# Reading a nanobody interface on a mycobacterial ANTAR domain

The target is an ANTAR domain-containing protein from Mycobacteriaceae; the sequence used here may be only one domain of it. ANTAR domains are best known for binding RNA.

Target sequence: MAEEIRQLQRALETRDVIGQAKGMLMERFDIDAAAAFDLQVRLSQTLSTPLAEPAHKLIQIDHPNR

The binder is a nanobody, a single antibody domain that reaches its target mainly through three loops. Residues in both chains are numbered sequentially.

Starting nanobody: QVQLVESGGGLVQAGGSLRLSCAASGFTVIYYYMHWYRQAPGKEREWVAAIEPLSDDTHYADSVKGRFTISRDNAKNTVYLQMNSLKPEDTAVYYCNVDGPDDDDPGATYWGQGTQVTVSA

Co-folded model of the target and the binder:
């Protein structure tokens, strides 16, 4: 019960962060949503990190005091 | 504890179809991004498709868009890749992948052993 709620909350947070990074990439580079998601996957693969990690770093680059 | 097991690969003629399965254990697939990757001999591993947690939203590499479909069966804790209109360039070992399912090591990603797909001309 508590673990299931925690997993749900984490899943929602991960989707939110990846969506924020996607939107930022779409606007900054004038690319569509598919290309923005593909960039995030490529970064995750290159860095050998979960998909959310590059998304967090991309948001920090755009808003460095976050 | 976290384990991914791919199956369903094989030899198929160009234009044919295969369905790959990825049976997961140690975590619940609906809560994580699940991915398919592929790797041809001597090449770098290439991302193919993803399915989002908590939804049916999917993403595809341009090279497979319109031909491949990723899906999830939550009752079986299994992710699928339906591959249609197969081409010789789709020949590769296909891997299932999950990001961060271990609370003790949230930076870790996990991979299956892979299943071979061979598409003959």
């Amino acid at each position: 019960m508590a673990e299931e709620i925690r997993q749900l909350q984490r899943a929602l947070e991960t989707r939110d962060v990846i969506g924020q990074a996607k939107g930022m990439l779409m606007e900054r580079f004038d690319i569509d949503a598919a290309a923005a998601f593909d960039l995030q996957v490529r970064l995750s693969q290159t860095l050998s990190t979960p998909l959310a990690e590059p998304a967090h770093k991309l948001i920090q680059i755009d808003h460095p005091n976050r | 504890q976290v384990q991914l097991v791919e199956s369903g690969g094989g030899l198929v003629q160009a234009g044919g179809s295969l369905r790959l399965s990825c049976a997961a254990s140690g975590f619940t697939v609906i809560y994580y991004y699940m991915h398919w990757y592929r790797q041809a001999p001597g090449k770098e591993r290439e991302w193919v498709a993803a399915i989002e947690p908590l939804s049916d939203d999917t993403h595809y590499a341009d090279s497979v868009k319109g031909r491949f479909t990723i899906s999830r069966d939550n009752a079986k804790n299994t992710v699928y890749l339906q591959m249609n209109s197969l081409k010789p360039e789709d020949t590769a070992v296909y891997y299932c992948n999950v990001d961060g399912p271990d609370d003790d090591d949230p930076g870790a990603t996990y991979w299956g052993q892979g299943t071979q797909v061979t598409v003959s001309a």

Every structure and every binding effect described below is computed, not measured in a laboratory.

The site on the target is mostly helical. It offers greasy and aromatic side chains (Leu8, Ala11, Leu12, Ile18, Phe37, Val41, Leu51) alongside charged ones (Glu4, Arg10, Arg15, Lys22, Asp38), with Pro50 in a neighboring loop. For each mutant, try to predict the result before reading on.

## The second loop on the helices

In the parent sequence, the binder's His59 sits in the second loop and rests against the target's Phe37. What does the edit His59Trp do?

The mutant is superior by the score, and Trp59 joins the parent sequence. It keeps Phe37 and adds Lys22, Ala33 and Ala34, while the binder's Trp47 gains contact with Asp38. The larger aromatic surface probably suits this mainly greasy patch better.

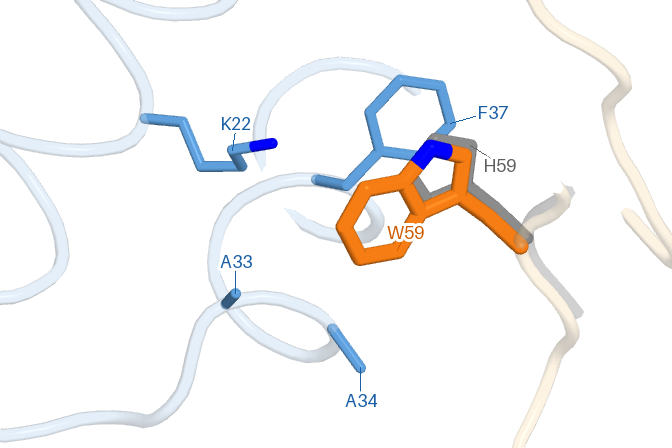
Close-up of His59Trp, with the old side chain in gray, the new one in orange and the target's Lys22, Ala33, Ala34 and Phe37 in blue. In every panel, a dashed line is a polar contact in that particular model; the text follows the consensus of the predictions, so the two can differ.

Leu54, in the same loop, lies against the target's Leu8, Ala11 and Leu12. How does Leu54Tyr compare with the parent sequence?

By the score it is inferior, so Leu54 stays. The model gives Tyr54 no dependable placement, and no new contacts can be read. Tyrosine's extra bulk may fit poorly here.

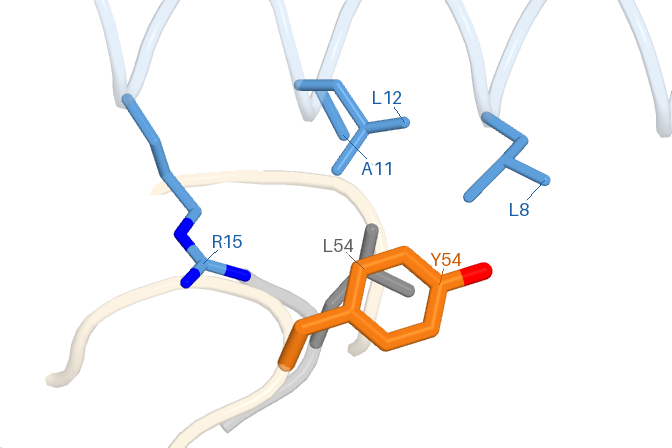
Close-up of Leu54Tyr with the target's Leu8, Ala11, Leu12 and Arg15.

## The third and first loops

Gly100, in the binder's third loop, makes a backbone hydrogen bond to the target's Arg10, and Thr109 only grazes Pro50. What follows from Gly100Pro/Thr109Ile?

The mutant is level with its parent by the score and is not carried forward. Pro100 now rests on Pro50, Ile109 reaches Ser48, and Leu54 gains a backbone hydrogen bond to Arg15. Against that, the bond to Arg10 is gone and Tyr31 loses Ala11. These gains and losses may offset each other.

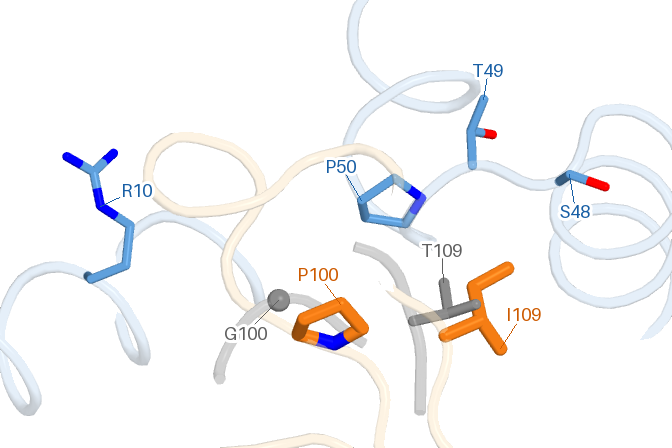
Close-up of Thr109Ile and Gly100Pro with the target's Arg10, Ser48, Thr49 and Pro50.

Tyr31, in the first loop, covers the target's Gln7, Leu8 and Ala11. Can Tyr31Gln replace it?

The score calls this mutant inferior, and the parent sequence is unchanged. Gln31 makes only marginal contact with Gln7 and Ala11, and Tyr33 loses Arg15, although Leu54 gains a backbone hydrogen bond there. The likely reason is that glutamine lacks the aromatic surface tyrosine lays over Leu8.

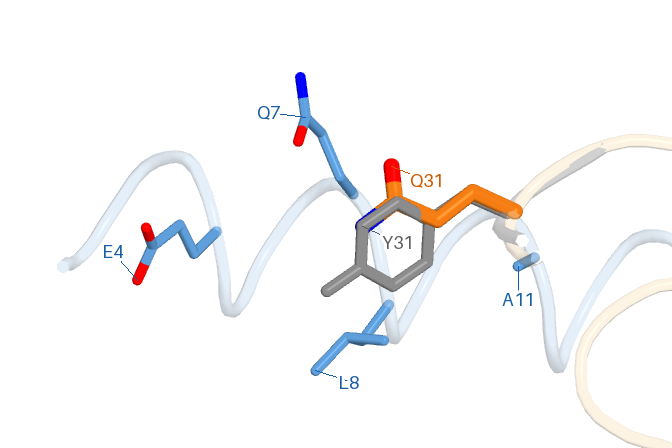
Close-up of Tyr31Gln with the target's Glu4, Gln7, Leu8 and Ala11.

Gly100 still bonds to Arg10 through its backbone, and Pro106, further along the third loop, just brushes Pro50. What happens with Gly100Pro/Pro106Phe?

This mutant is far superior by the score, and both edits enter the parent sequence. The contacts do not explain why: Pro100 merely skims Pro50, Phe106 has no steady partner on the target, and Asp103 loses its salt bridge with Arg10. Leu54 does gain a backbone hydrogen bond to Arg15. The two edits arrive together, so neither can be credited alone.

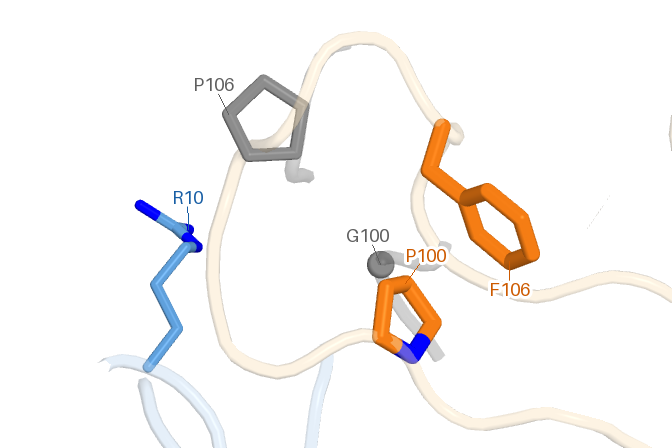
Close-up of Gly100Pro and Pro106Phe with the target's Arg10.

Asp99, also in the third loop, lies against the target's Pro50 and Leu51, and its side chain hydrogen-bonds to the backbone of Leu51. What does Asp99His change?

It is far inferior by the score, so Asp99 remains. His99 still touches Leu51 and picks up a hydrogen bond to Ser44, but it loses Pro50 and the bond to Leu51's backbone. Losing aspartate's negative charge may also matter.

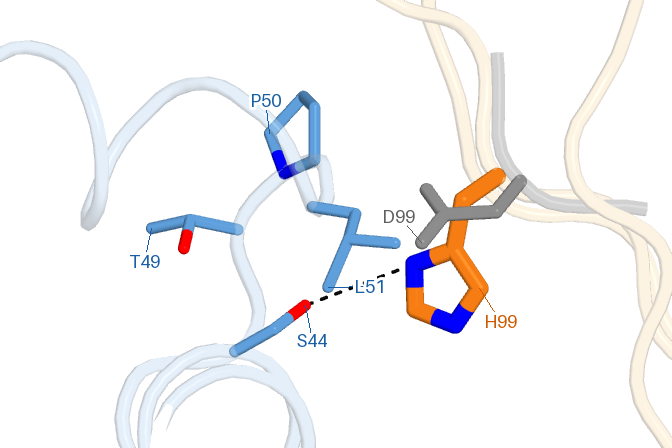
Close-up of Asp99His with the target's Ser44, Thr49, Pro50 and Leu51.

## The first loop's tyrosines

Tyr31 contacts Gln7, Leu8 and Ala11, while Tyr33 reaches Thr14, Arg15, Ile18, Phe37 and Leu51. Does Tyr31Phe/Tyr33Phe, which removes only the two hydroxyl groups, matter?

Yes: the double mutant is inferior by the score and is dropped. Phe33 keeps all of Tyr33's contacts, and Phe31 loses only Ala11. The missing hydroxyls may be the cause, but the pair does not show which one counts.

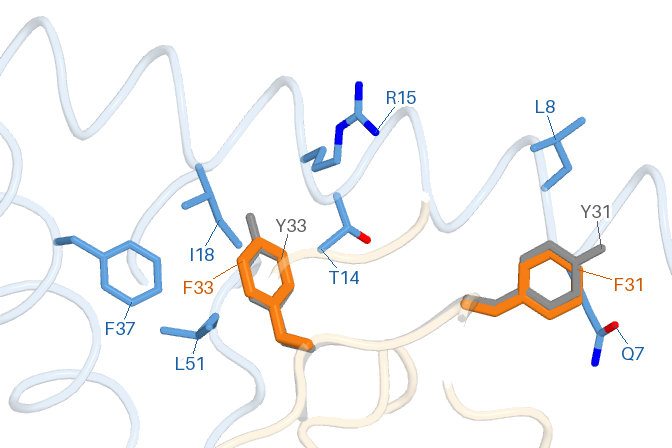
Close-up of Tyr33Phe and Tyr31Phe with the target's Gln7, Leu8, Thr14, Arg15, Ile18, Phe37 and Leu51.

Tyr33 keeps that same broad set of partners in the parent sequence, and Ser55 in the second loop lightly touches Arg15. What is the effect of Tyr33Arg/Ser55Asn?

The score puts this mutant far below its parent, which stands. Neither new side chain has a pose worth trusting. Arg33 would give up an aromatic ring near Phe37 and bring positive charge toward Arg15, a plausible reason, though Ser55Asn could contribute.

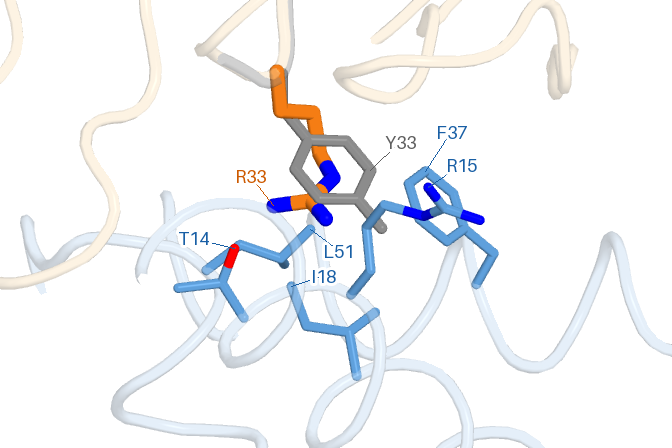
Close-up of Tyr33Arg with the target's Thr14, Arg15, Ile18, Phe37 and Leu51.

## Where the second loop nears Arg15 and Phe37

Glu52, in the second loop, lies along the target's Arg15. What does the charge reversal Glu52Lys do?

By the score the mutant is far inferior, and Glu52 is retained. Lys52 cannot be placed with confidence. Since lysine and arginine are both positive, repulsion probably replaces a favorable pairing of opposite charges.

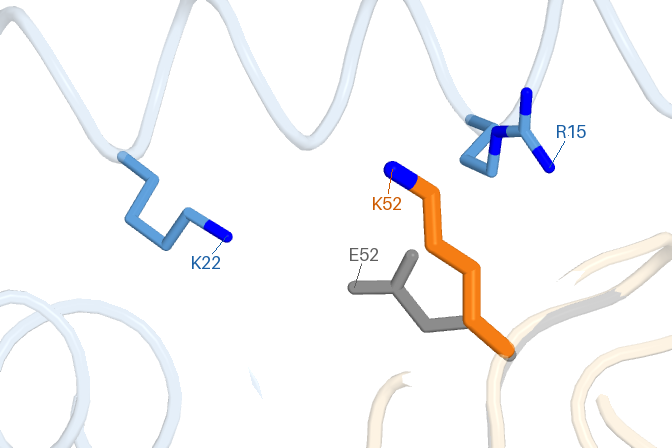
Close-up of Glu52Lys, with the variant laid onto the earlier design's pose, and the target's Arg15 and Lys22.

Tyr33 spans Thr14, Arg15, Ile18, Phe37 and Leu51, and Pro101 of the third loop sits on Thr14. How does Tyr33Arg/Pro101Tyr fare?

This mutant, too, is far inferior by the score and is set aside. Neither Arg33 nor Tyr101 settles into a reliable position. A positive charge close to Arg15 is again a likely problem, but the share due to Pro101Tyr is unknown.

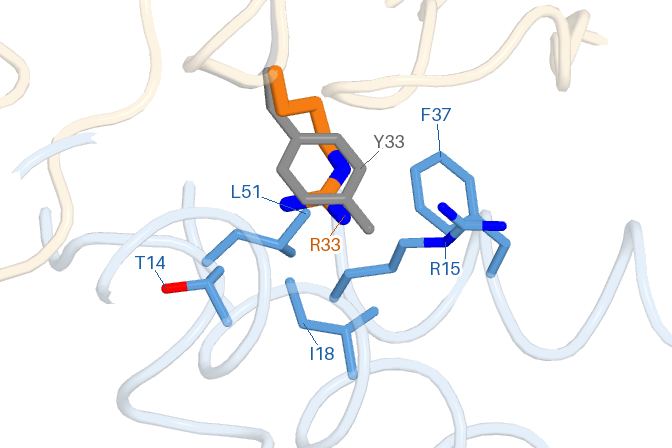
Close-up of Tyr33Arg with the target's Thr14, Arg15, Ile18, Phe37 and Leu51.

Ala50, at the start of the second loop, touches Phe37. Is Ala50Leu, with its larger greasy side chain, an improvement?

No, it is far inferior by the score, and the parent sequence keeps Ala50. Leu50 still meets Phe37, but Trp47 loses Phe37 and Asp38, and Glu52 loses Arg15. The added bulk probably disturbs its neighbors.

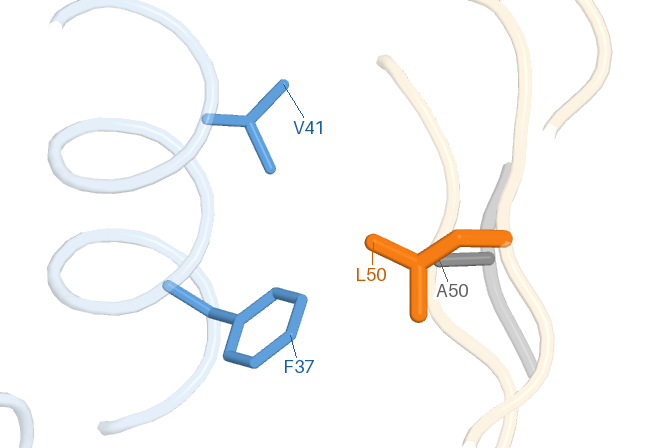
Close-up of Ala50Leu with the target's Phe37 and Val41.

## The third loop beside Pro50 and Leu51

Asp99 touches Pro50 and Leu51 and hydrogen-bonds to Leu51's backbone. What happens with Asp99Asn, which is similar in size but uncharged?

The mutant proves far inferior by the score, so aspartate stays. Asn99 nevertheless keeps every one of those contacts and adds a hydrogen bond to Ser44. The contacts therefore do not account for the drop; the lost negative charge is a possible reason.

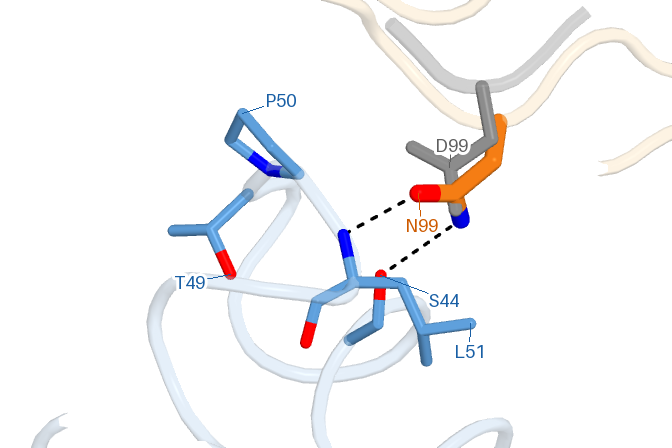
Close-up of Asp99Asn with the target's Ser44, Thr49, Pro50 and Leu51.

Tyr31 covers Gln7, Leu8 and Ala11, while Asp99 holds its place at Pro50 and Leu51. What does Tyr31Phe/Asp99Tyr do?

It leaves the mutant far inferior by the score, and neither edit is kept. The model is unsure where both new side chains go. Loss of the charge at position 99 may contribute, but the effects of the two edits cannot be separated.

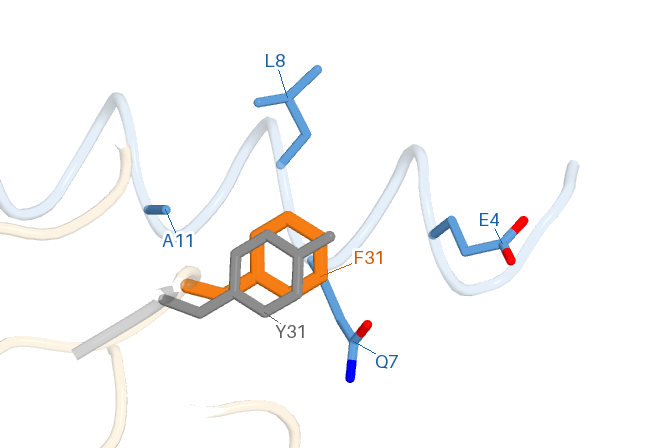
Close-up of Tyr31Phe with the target's Glu4, Gln7, Leu8 and Ala11.

Next to Asp99, with its contacts to Pro50 and Leu51, Asp102 makes faint contact with Pro50, Ala52 and His56. What is the result of Asp99Leu/Asp102Asn?

Far inferior by the score, the mutant is discarded. Leu99 and Asn102 both lack a trustworthy pose. Leucine can supply neither aspartate's charge nor its side-chain hydrogen bond, which may explain part of the loss.

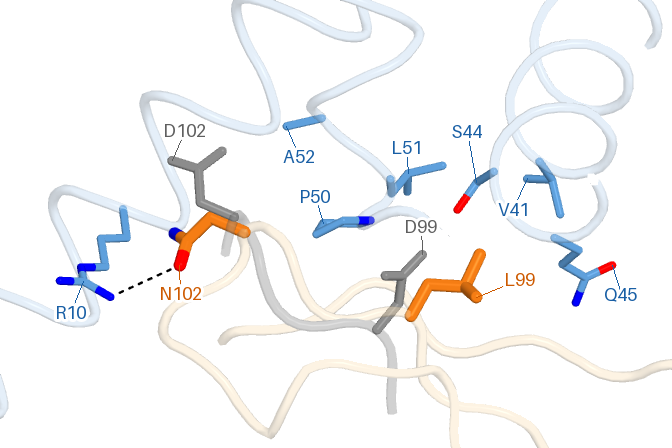
Close-up of Asp99Leu and Asp102Asn with the target's Arg10, Val41, Ser44, Gln45, Pro50, Leu51 and Ala52.

## Across the loops

Tyr31 rests on Gln7, Leu8 and Ala11, and Trp59 on Lys22, Ala33, Ala34 and Phe37. What does Tyr31Lys/Trp59Phe bring?

A far inferior score, so the parent sequence is unchanged. Lys31 forms a salt bridge with Glu4 and a hydrogen bond to Gln7, and His35 gains Phe37, yet Phe59 loses both alanines. The smaller aromatic surface overall may outweigh the new polar contacts.

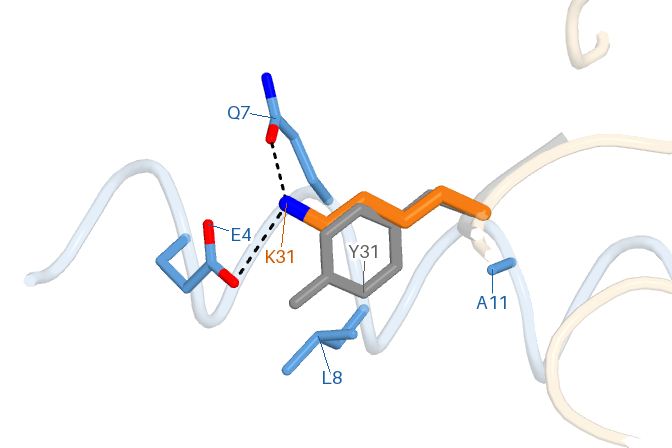
Close-up of Tyr31Lys with the target's Glu4, Gln7, Leu8 and Ala11.

Asp103, in the third loop, now lies near the target's Glu53, which has the same charge. Does Asp103Tyr help?

The score hardly distinguishes the mutant from its parent, and Asp103 stays. Tyr103 rests on Pro50 and no longer sets like charges side by side, but neither change yields a predicted gain. The contacts do not say why.

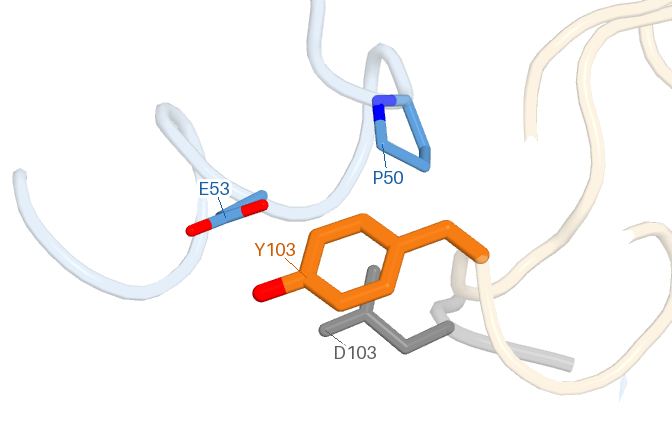
Close-up of Asp103Tyr with the target's Pro50 and Glu53.

Leu54 touches Leu8, Ala11 and Leu12, and its backbone hydrogen-bonds to Arg15. What does Leu54Glu do to the parent sequence?

The mutant is superior by the score, and Glu54 is carried forward. It keeps Leu8 and the backbone bond but gives up Ala11 and Leu12; Tyr37 gains Val41, and Ser55 gains Arg15. A negative charge in the neighborhood of Arg15 may be what helps.

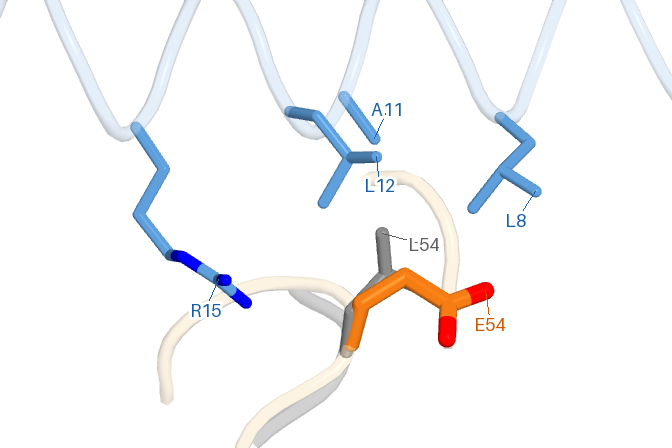
Close-up of Leu54Glu with the target's Leu8, Ala11, Leu12 and Arg15.

Asp102 barely meets Pro50. How does Asp102Lys compare with the parent sequence that now carries Glu54?

It is inferior by the score and is not adopted. Lys102 has only weak contact with Ala52 and His56, and Tyr37 loses Val41. Such small changes do not clearly explain the result, though the reversed charge may play a part.

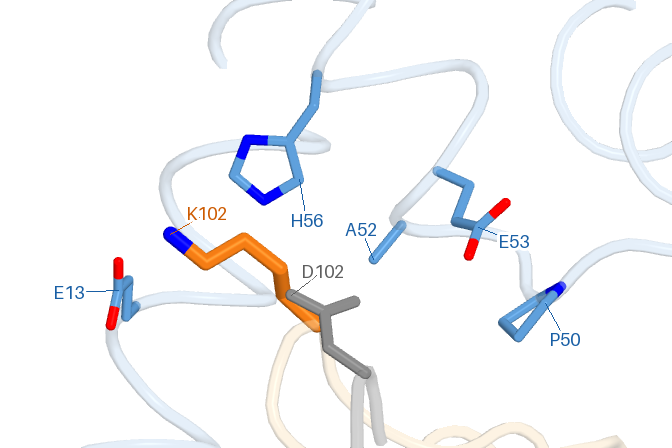
Close-up of Asp102Lys with the target's Glu13, Pro50, Ala52, Glu53 and His56.

## The complete interface

The overall best is therefore the parent sequence carrying His59Trp, Gly100Pro, Pro106Phe and Leu54Glu. It is far superior to the starting nanobody by the score, though its modelled interface earns only moderate confidence.

Final nanobody: QVQLVESGGGLVQAGGSLRLSCAASGFTVIYYYMHWYRQAPGKEREWVAAIEPESDDTWYADSVKGRFTISRDNAKNTVYLQMNSLKPEDTAVYYCNVDPPDDDDFGATYWGQGTQVTVSA

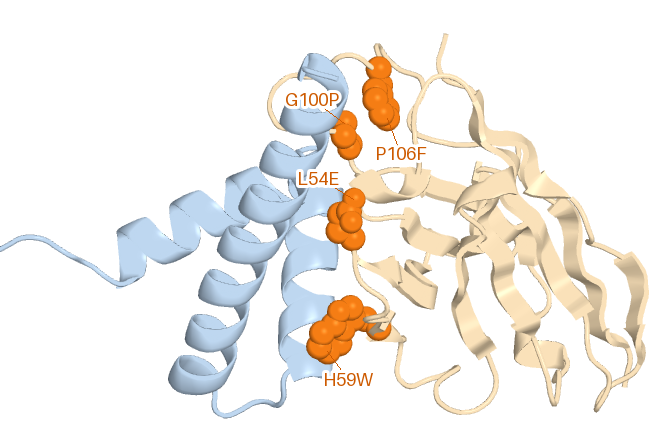
The whole final complex, with the target in pale blue, the binder in pale orange and the side chains that differ from the start as orange spheres.

## What this target wants from a binder

The predictions favor aromatic side chains over the helices. Trp59 covers Lys22, Ala33, Ala34 and Phe37 and is preferred to histidine; phenylalanine is tried there only alongside another edit. Tyr33 spans Arg15 to Phe37 and Leu51, and both mutants with arginine there do badly. Tyr31 is preferred to glutamine, while its phenylalanine and lysine versions come only in combinations.

Near Arg15 and Lys22, negative charge is favored: Glu52 over lysine, and Glu54 over leucine or tyrosine. At position 99, aspartate is favored over every replacement tried, and the asparagine result suggests that contacts alone are not the whole story. Position 50 wants a small side chain.

Pro100 and Phe106 are worth keeping as a pair, since their separate effects are unknown. Position 103 appears tolerant of tyrosine, while lysine at 102 is disfavored. Above all, the predictions advise against placing positive charge beside Arg15, adding bulk at position 50, or judging an edit by its contacts alone.